# A nanobody against a Desulfobacter DUF1858 protein

A phenylalanine on a cysteine-rich loop is the most distinctive residue of this site, which also takes in neighboring helices. The target is a DUF1858 domain-containing protein from Desulfobacter, possibly just one domain of it, and the binder is a nanobody. All structures and binding effects described here are computed, and none is measured.

Target sequence: MTDKSENSSSTGAIEPGMTVLDIVSTYSATQEVFKRWDDKAGECICCNALFEPLETVSEKYNLDLSALVQELKKAADNCRNRINP

Starting nanobody: EVQLQASGGGLVQAGGSLRLSCAASGRTSGLYLMAWFRQAPGKEREFVTAIMWKNGRRSYTDSVKGRFTISRDNAKNTVYLEMNSLKPEDTAVYYCATFLEEKDPDGYGYLLPLYWGQGTQVTVSS

In silico complex, binder last:
């Protein structure tokens, strides 16, 4: 039982143009990702950047955008499956 | 626990207007953001608009800019969504949602998980 499902190739679940609010409202587990990244940002990202696209967040806080997107995607998948790390 | 009550939905002809309300009650200390989302049949729920409680900053999805206006009434812990120039594609169940802010013992603010109210139906006929 290991066959991959290709049902969601067009979802684009997390993209750099999405705002913080779009992301946390769609995938509740992503809020914890932003909390972990607050240390790098020096402040609460969700508190201060809810209306900002991830691209703007990465520029404002000098963050690695692709790394942040990857962690957000991982959390979104884990939210559905409840995978414990 | 905070409770959200959305109301004001209904049936309207294209080009018409509606005003939705979302009243917060129960635990309302720390209101930080109130937002509207909508879900059309067979589609994913999507962001419509939001307002920051403290500074009144607003955001709108592109498809509603210039037609929808969000506002708030601090005394009533209520936000309003004025929807003008309605189109059939605005037909959806509209949900309000809120973030509440808490502070830890060091005074650092953080947001509680987004809380969702029940929806109100908006139907725009052509």
């Amino acid at each position: 039982m290991t066959d991959k499902s290709e049902n969601s190739s067009s979802t684009g679940a997390i993209e750099p143009g999405m705002t913080v609010l779009d992301i946390v409202s769609t995938y509740s587990a992503t809020q914890e990702v932003f909390k972990r990244w607050d240390d790098k940002a020096g402040e609460c990202i969700c508190c201060n950047a809810l209306f900002e696209p991830l691209e703007t967040v990465s520029e404002k806080y000098n963050l690695d955008l692709s790394a942040l997107v990857q962690e957000l995607k991982k959390a979104a998948d884990n939210c559905r499956n409840r995978i414990n790390p | 626990e905070v409770q959200l009550q959305a109301s004001g939905g209904g049936l309207v002809q294209a080009g018409g207007s509606l005003r939705l309300s979302c009243a917060a009650s129960g635990r309302t200390s720390g209101l930080y953001l109130m937002a509207w989302f909508r879900q059309a049949p067979g589609k994913e729920r999507e962001f419509v608009t939001a307002i920051m409680w403290k500074n009144g900053r607003r955001s709108y999805t592109d498809s509603v800019k210039g037609r929808f206006t969000i506002s708030r009434d601090n005394a009533k812990n209520t936000v309003y969504l004025e929807m003008n120039s309605l189109k059939p594609e605005d037909t959806a169940v509209y949900y309000c949602a809120t973030f509440l802010e808490e502070k830890d013992p060091d005074g650092y603010g953080y947001l509680l998980p987004l809380y969702w109210g029940q929806g109100t139906q908006v139907t725009v006929s052509s």

Numbering runs sequentially along each chain, without an antibody scheme. That phenylalanine is target F51, and the site also includes loop residues C44, C46, C47, L50 and E52 and helical residues L21, D22, V24, S25, Q31 and K35.

At the start, the binder surrounds F51 with L33 from CDR1 and A50, M52, R57 and S59 from CDR2. Its Y32 meets target C47 and L50, while CDR3 reaches across target V24, S25, Q31, C46, C47 and L50. Framework residues F37, F47 and W116 lie against the helical part. Every mutation is in the binder, and each mutant is compared with the baseline, the best design up to that point.

Mutant 1. Y110->I is strongly disfavored by the calculation. This CDR3 tyrosine only grazes target C44 and C47, and isoleucine does the same, so the contacts do not explain the result. The aromatic ring may help support the shape of CDR3.

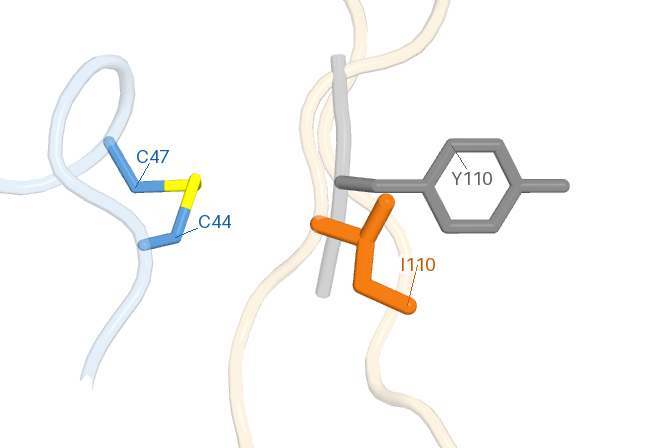
Y110->I near target C44 and C47, with the old side chain in gray, the new one in orange and target residues in blue. These views use one predicted model apiece and draw its polar contacts as dashes; the description keeps to bonds found in a majority of the models.

Mutant 2. L111->G brings a large predicted loss. In the baseline, this CDR3 leucine rests against target C46 and C47 while its backbone hydrogen-bonds to target Q31. The mutant cannot be placed reliably on the target. Glycine probably costs twice, removing a nonpolar side chain from the cysteines and loosening the backbone that makes the bond.

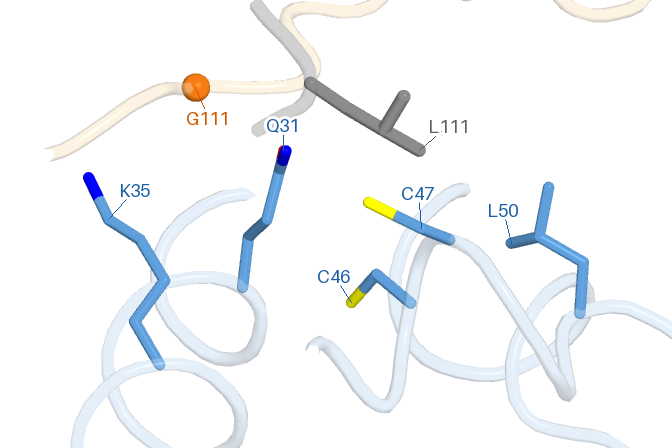
L111->G laid onto the baseline pose, with target Q31, K35, C46, C47 and L50.

Mutant 3. With L31->I, predicted binding is reduced. Neither residue makes a lasting contact with the target from this CDR1 position, so any explanation is indirect. Isoleucine branches closer to the backbone than leucine and might shift the adjacent binder residues Y32 and L33.

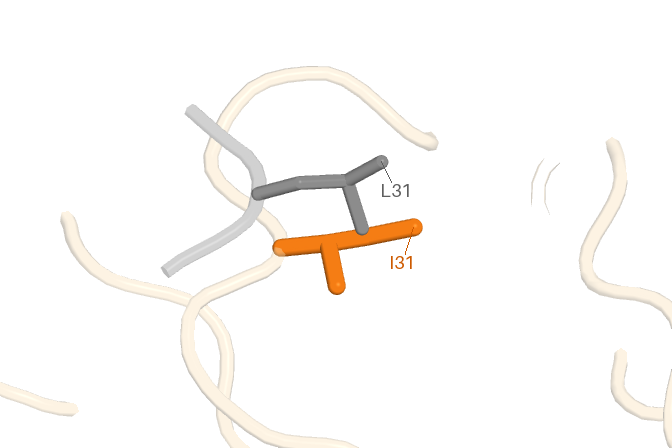
L31->I, with no target residue near enough to be drawn.

Mutant 4. L111->M + P113->Y is predicted to bind far more weakly. The mutations replace the CDR3 leucine that covers target C46 and C47 and a proline that brushes target Q31, and the modelled complex becomes uncertain. Methionine is more flexible than leucine, and tyrosine lacks proline's backbone constraint, but the pair cannot tell us which change matters.

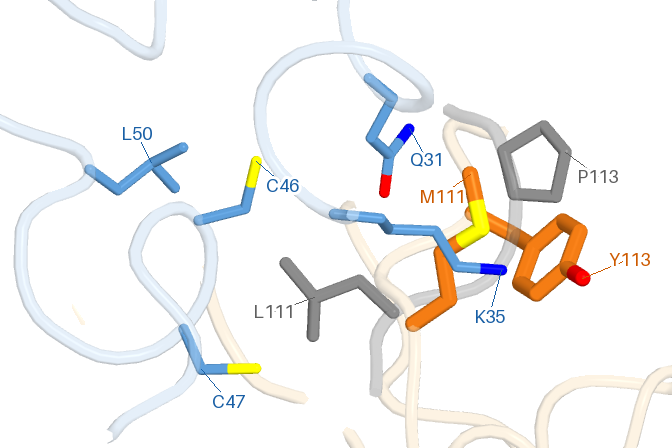
L111->M + P113->Y, with target Q31, K35, C46, C47 and L50.

Mutant 5. L33->A is disfavored by the calculation. The binder's leucine lies against both L50 and F51 of the target, whereas alanine loses F51 and only skims L50. Binder F99 picks up a contact with target L21, evidently without making up the difference. This hydrophobic patch seems to need more than a methyl group.

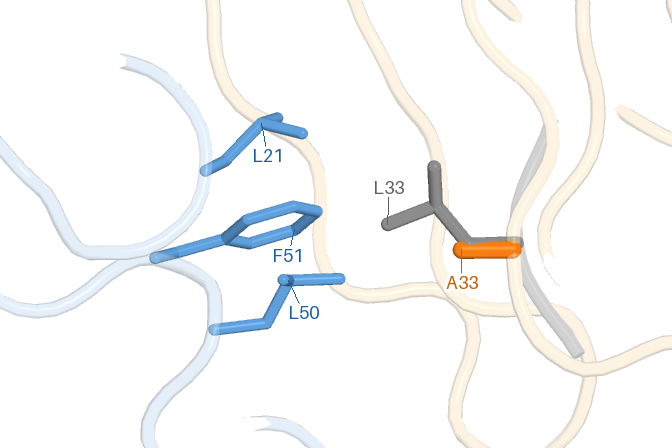
L33->A, with target L21, L50 and F51.

Mutant 6. For A50->I + S59->L, predicted binding is sharply reduced. Both small CDR2 residues touch target F51 in the baseline, and with the larger pair no dependable binding arrangement emerges. Adding hydrophobic bulk beside an aromatic ring helps only if there is room for it. Crowding is a plausible cause here, though either mutation could be responsible.

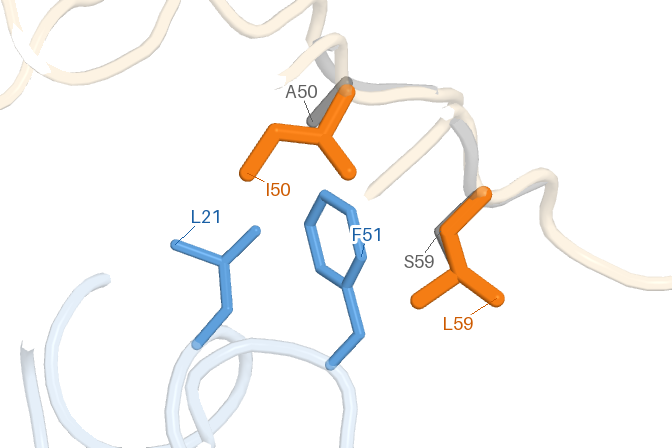
A50->I + S59->L laid onto the baseline pose, with target L21 and F51.

Mutant 7. L33->D gives a large predicted loss. The leucine's contacts with target L50 and F51 give way to a complex that cannot be modelled with confidence. Aspartate would put a negative charge against nonpolar side chains, which cannot replace the water it sheds. That may be why it fares worse than alanine, which merely leaves a gap.

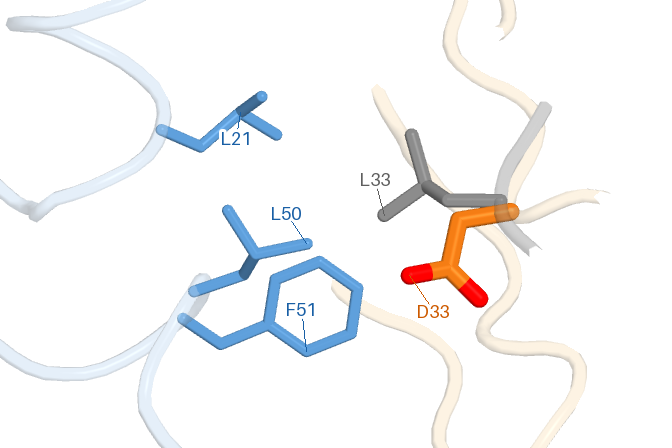
L33->D laid onto the baseline pose, with target L21, L50 and F51.

Mutant 8. L33->F + L112->S is predicted to bind more weakly. The binder's new phenylalanine keeps target L50 and reaches L21, but gives up F51. In CDR3, serine preserves the backbone hydrogen bond from position 112 to target Q31. Losing F51 would fit the alanine result at position 33, although the serine may contribute too.

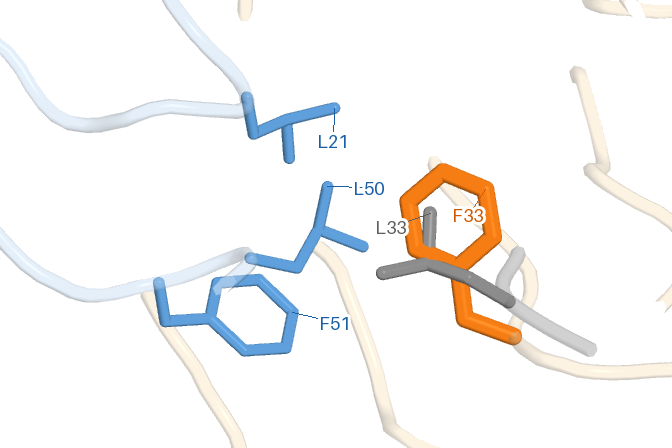
L33->F, with target L21, L50 and F51.

Mutant 9. The calculation disfavors Y110->V + L112->A. Valine stays at the fringe of target C44 and C47, as tyrosine does, and alanine retains the backbone bond to target Q31. The contacts therefore offer no explanation. Both CDR3 side chains shrink, which could weaken the loop's internal support, but their effects cannot be separated.

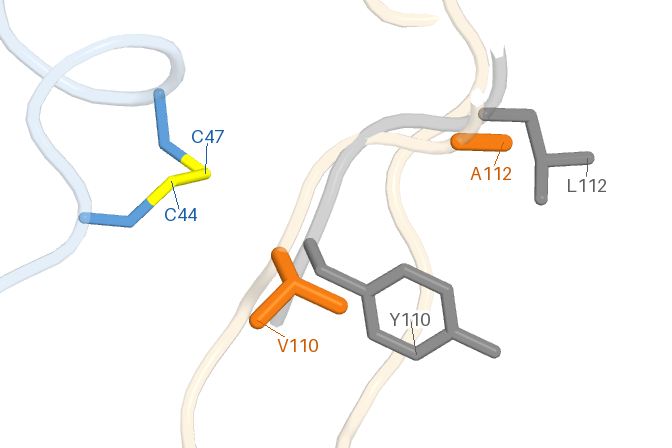
Y110->V + L112->A, with target C44 and C47.

Mutant 10. G109->W reduces predicted binding. Like the glycine, the tryptophan makes only glancing contact with target C44 and C47. The large ring thus adds no real interface from this CDR3 position, and it may be awkward for the loop to accommodate.

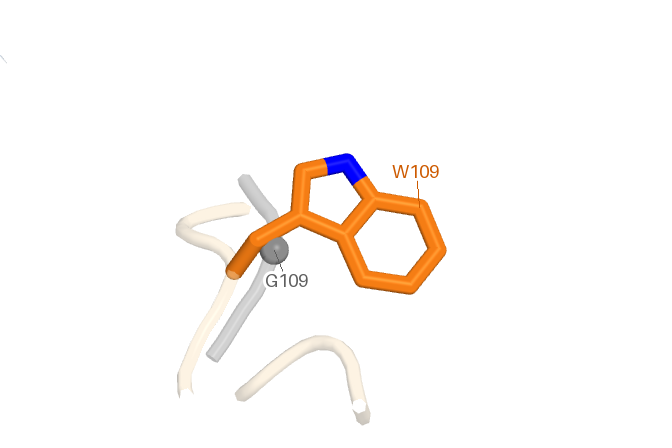
G109->W, with no target residue close enough to appear.

Mutant 11. P113->Q produces a large predicted loss. The proline has only a slight contact with target Q31, yet without it the binder finds no reliable placement. Proline restricts the backbone, and this one follows binder L111 and L112, whose backbones bond to Q31. It probably holds that stretch in shape, which would also fit mutant 4.

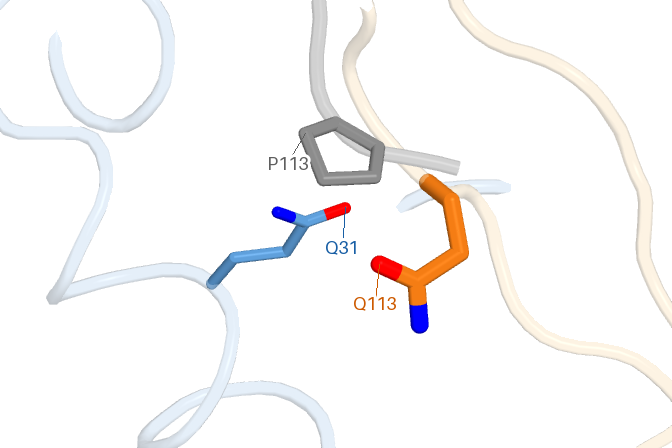
P113->Q, with target Q31.

Mutant 12. Y32->I is favored by the calculation. The CDR1 tyrosine hydrogen-bonds to the backbone of target C47 and lies against C47 and L50, while isoleucine loses the bond and only brushes both. Elsewhere, binder F99 gains contact with target L21, binder E101 with C47, and binder L111 with L50. Removing the large ring may let CDR3 settle closer. This mutant becomes the baseline.

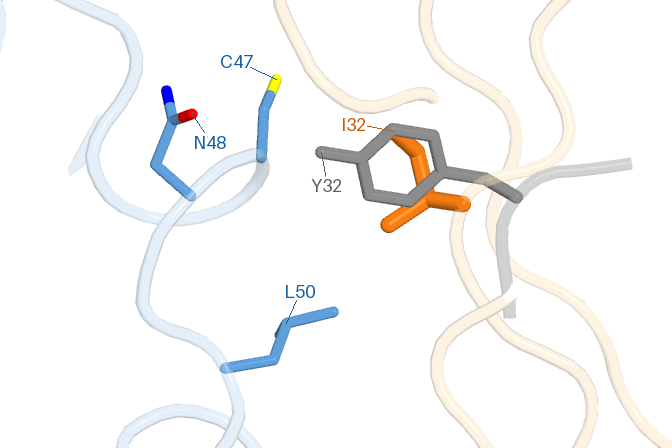
Y32->I, with target C47, N48 and L50.

Mutant 13. With F99->L, predicted binding is greatly reduced. In the current baseline, this CDR3 phenylalanine spans target L21, V24, Q31 and L50, linking the helical and loop parts of the site. With leucine, the binder's position is uncertain. Although still hydrophobic, leucine probably lacks the reach and broad face needed to bridge them.

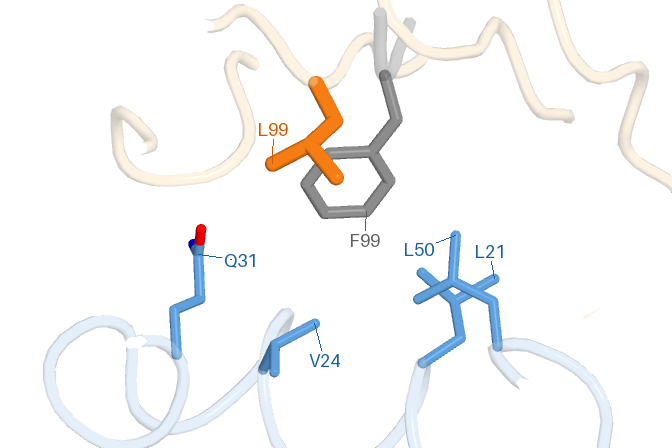
F99->L, with target L21, V24, Q31 and L50.

Mutant 14. M52->L + G109->P is predicted to bind more tightly. The CDR2 methionine touches target L50 and F51 in the baseline, and leucine keeps only F51. Proline, like glycine, just grazes target C44 and C47, and binder L111 loses its backbone bond to target Q31. These contacts do not account for the gain. Both new residues are less flexible, which may help, but neither can be credited alone. Both join the baseline.

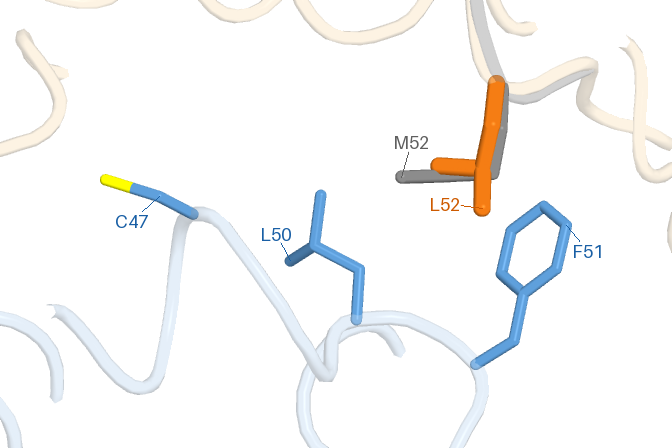
M52->L, with target C47, L50 and F51.

Mutant 15. I32->H improves predicted binding. Where isoleucine only skims the target, histidine sits against C47 and restores the hydrogen bond to its backbone. Binder P109 now meets C47 too, and binder L111 regains its bond to target Q31. Contacts are lost between binder L33, E101 and Y110 and target L21, C47 and K35, respectively. Histidine may succeed by offering a hydrogen bond from a smaller ring than tyrosine's. It is carried into the baseline.

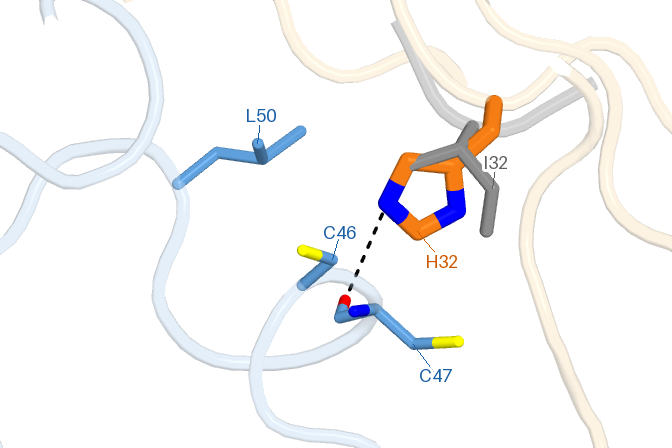
I32->H, with target C46, C47 and L50.

Mutant 16. H32->L results in a predicted loss. Leucine still touches target C47, but its side chain cannot hydrogen-bond, and binder P109 loses its contact with C47. Binder F99, E101 and L111 gain the same contacts as in mutant 12, so those additions do not guarantee improvement. In this background, the compact polar ring appears to be worth more.

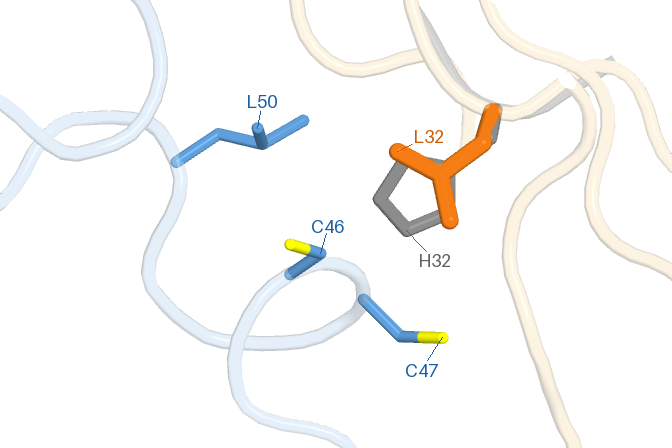
H32->L, with target C46, C47 and L50.

Mutant 17. L111->F is predicted to bind much more weakly. Phenylalanine keeps the leucine's contacts with target C46 and C47 and its backbone bond to target Q31, and binder L33 gains target L21. However, binder H32 loses its hydrogen bond to C47, and binder L112 loses its bond to Q31. The larger ring seems to fit at its neighbors' expense.

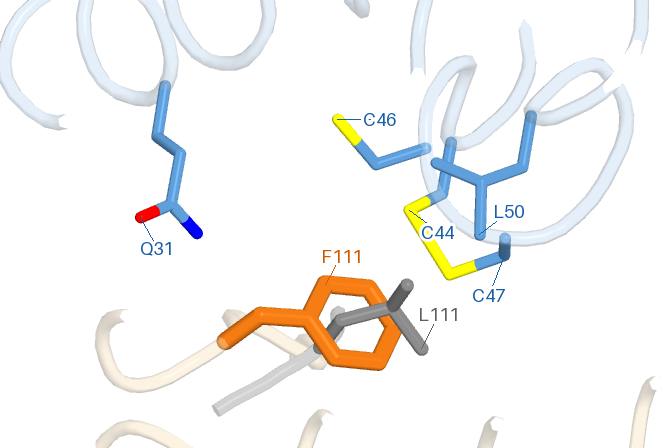
L111->F, with target Q31, C44, C46, C47 and L50.

Mutant 18. R57->Y leaves predicted binding essentially unchanged. The CDR2 arginine lies along target F51 and forms a salt bridge with target E52, whereas tyrosine only brushes F51. The bridge may contribute little, as is common when water competes for both charges. The baseline keeps its arginine.

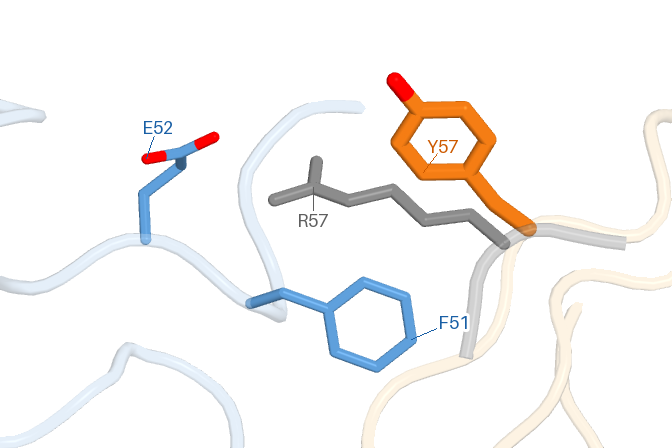
R57->Y, with target F51 and E52.

The best design overall is mutant 15, which differs from the start by Y32->H + M52->L + G109->P. It is predicted to bind far more tightly than the starting nanobody, and its interface is modelled with confidence.

Final nanobody: EVQLQASGGGLVQAGGSLRLSCAASGRTSGLHLMAWFRQAPGKEREFVTAILWKNGRRSYTDSVKGRFTISRDNAKNTVYLEMNSLKPEDTAVYYCATFLEEKDPDGYPYLLPLYWGQGTQVTVSS

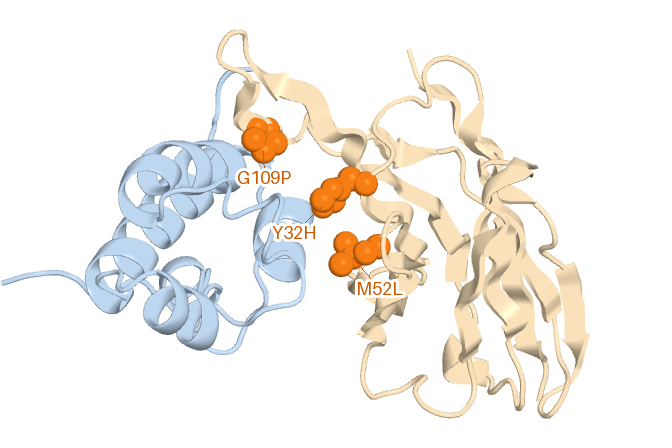
The final complex, with the target in pale blue, the binder in pale orange and side chains that differ from the start as orange spheres.

The predictions favor a closely fitted, largely hydrophobic surface against this target. Binder position 33 does best with leucine against target L50 and F51, and position 99 with phenylalanine across target V24, Q31 and L50. Around F51, the preferred design keeps small residues at binder 50 and 59 and has leucine at 52, a change tested only alongside proline at 109. Binder F37, F47 and L114 cover target L21 and S25, but their preferences are untested.

At the target's cysteine loop, the predictions favor leucine at binder 111 and histidine at 32, where it can hydrogen-bond to the C47 backbone. Target Q31 is met by the backbones of binder 111 and 112, probably supported by P113. Binder L31 and Y110 are also worth keeping despite having little or no direct contact, while the salt bridge from binder R57 appears dispensable.

The calculations argue against a negative charge or a very small residue at binder 33, leucine at 99, glycine or phenylalanine at 111, tryptophan at 109, replacing P113, and enlarging 50 and 59 together.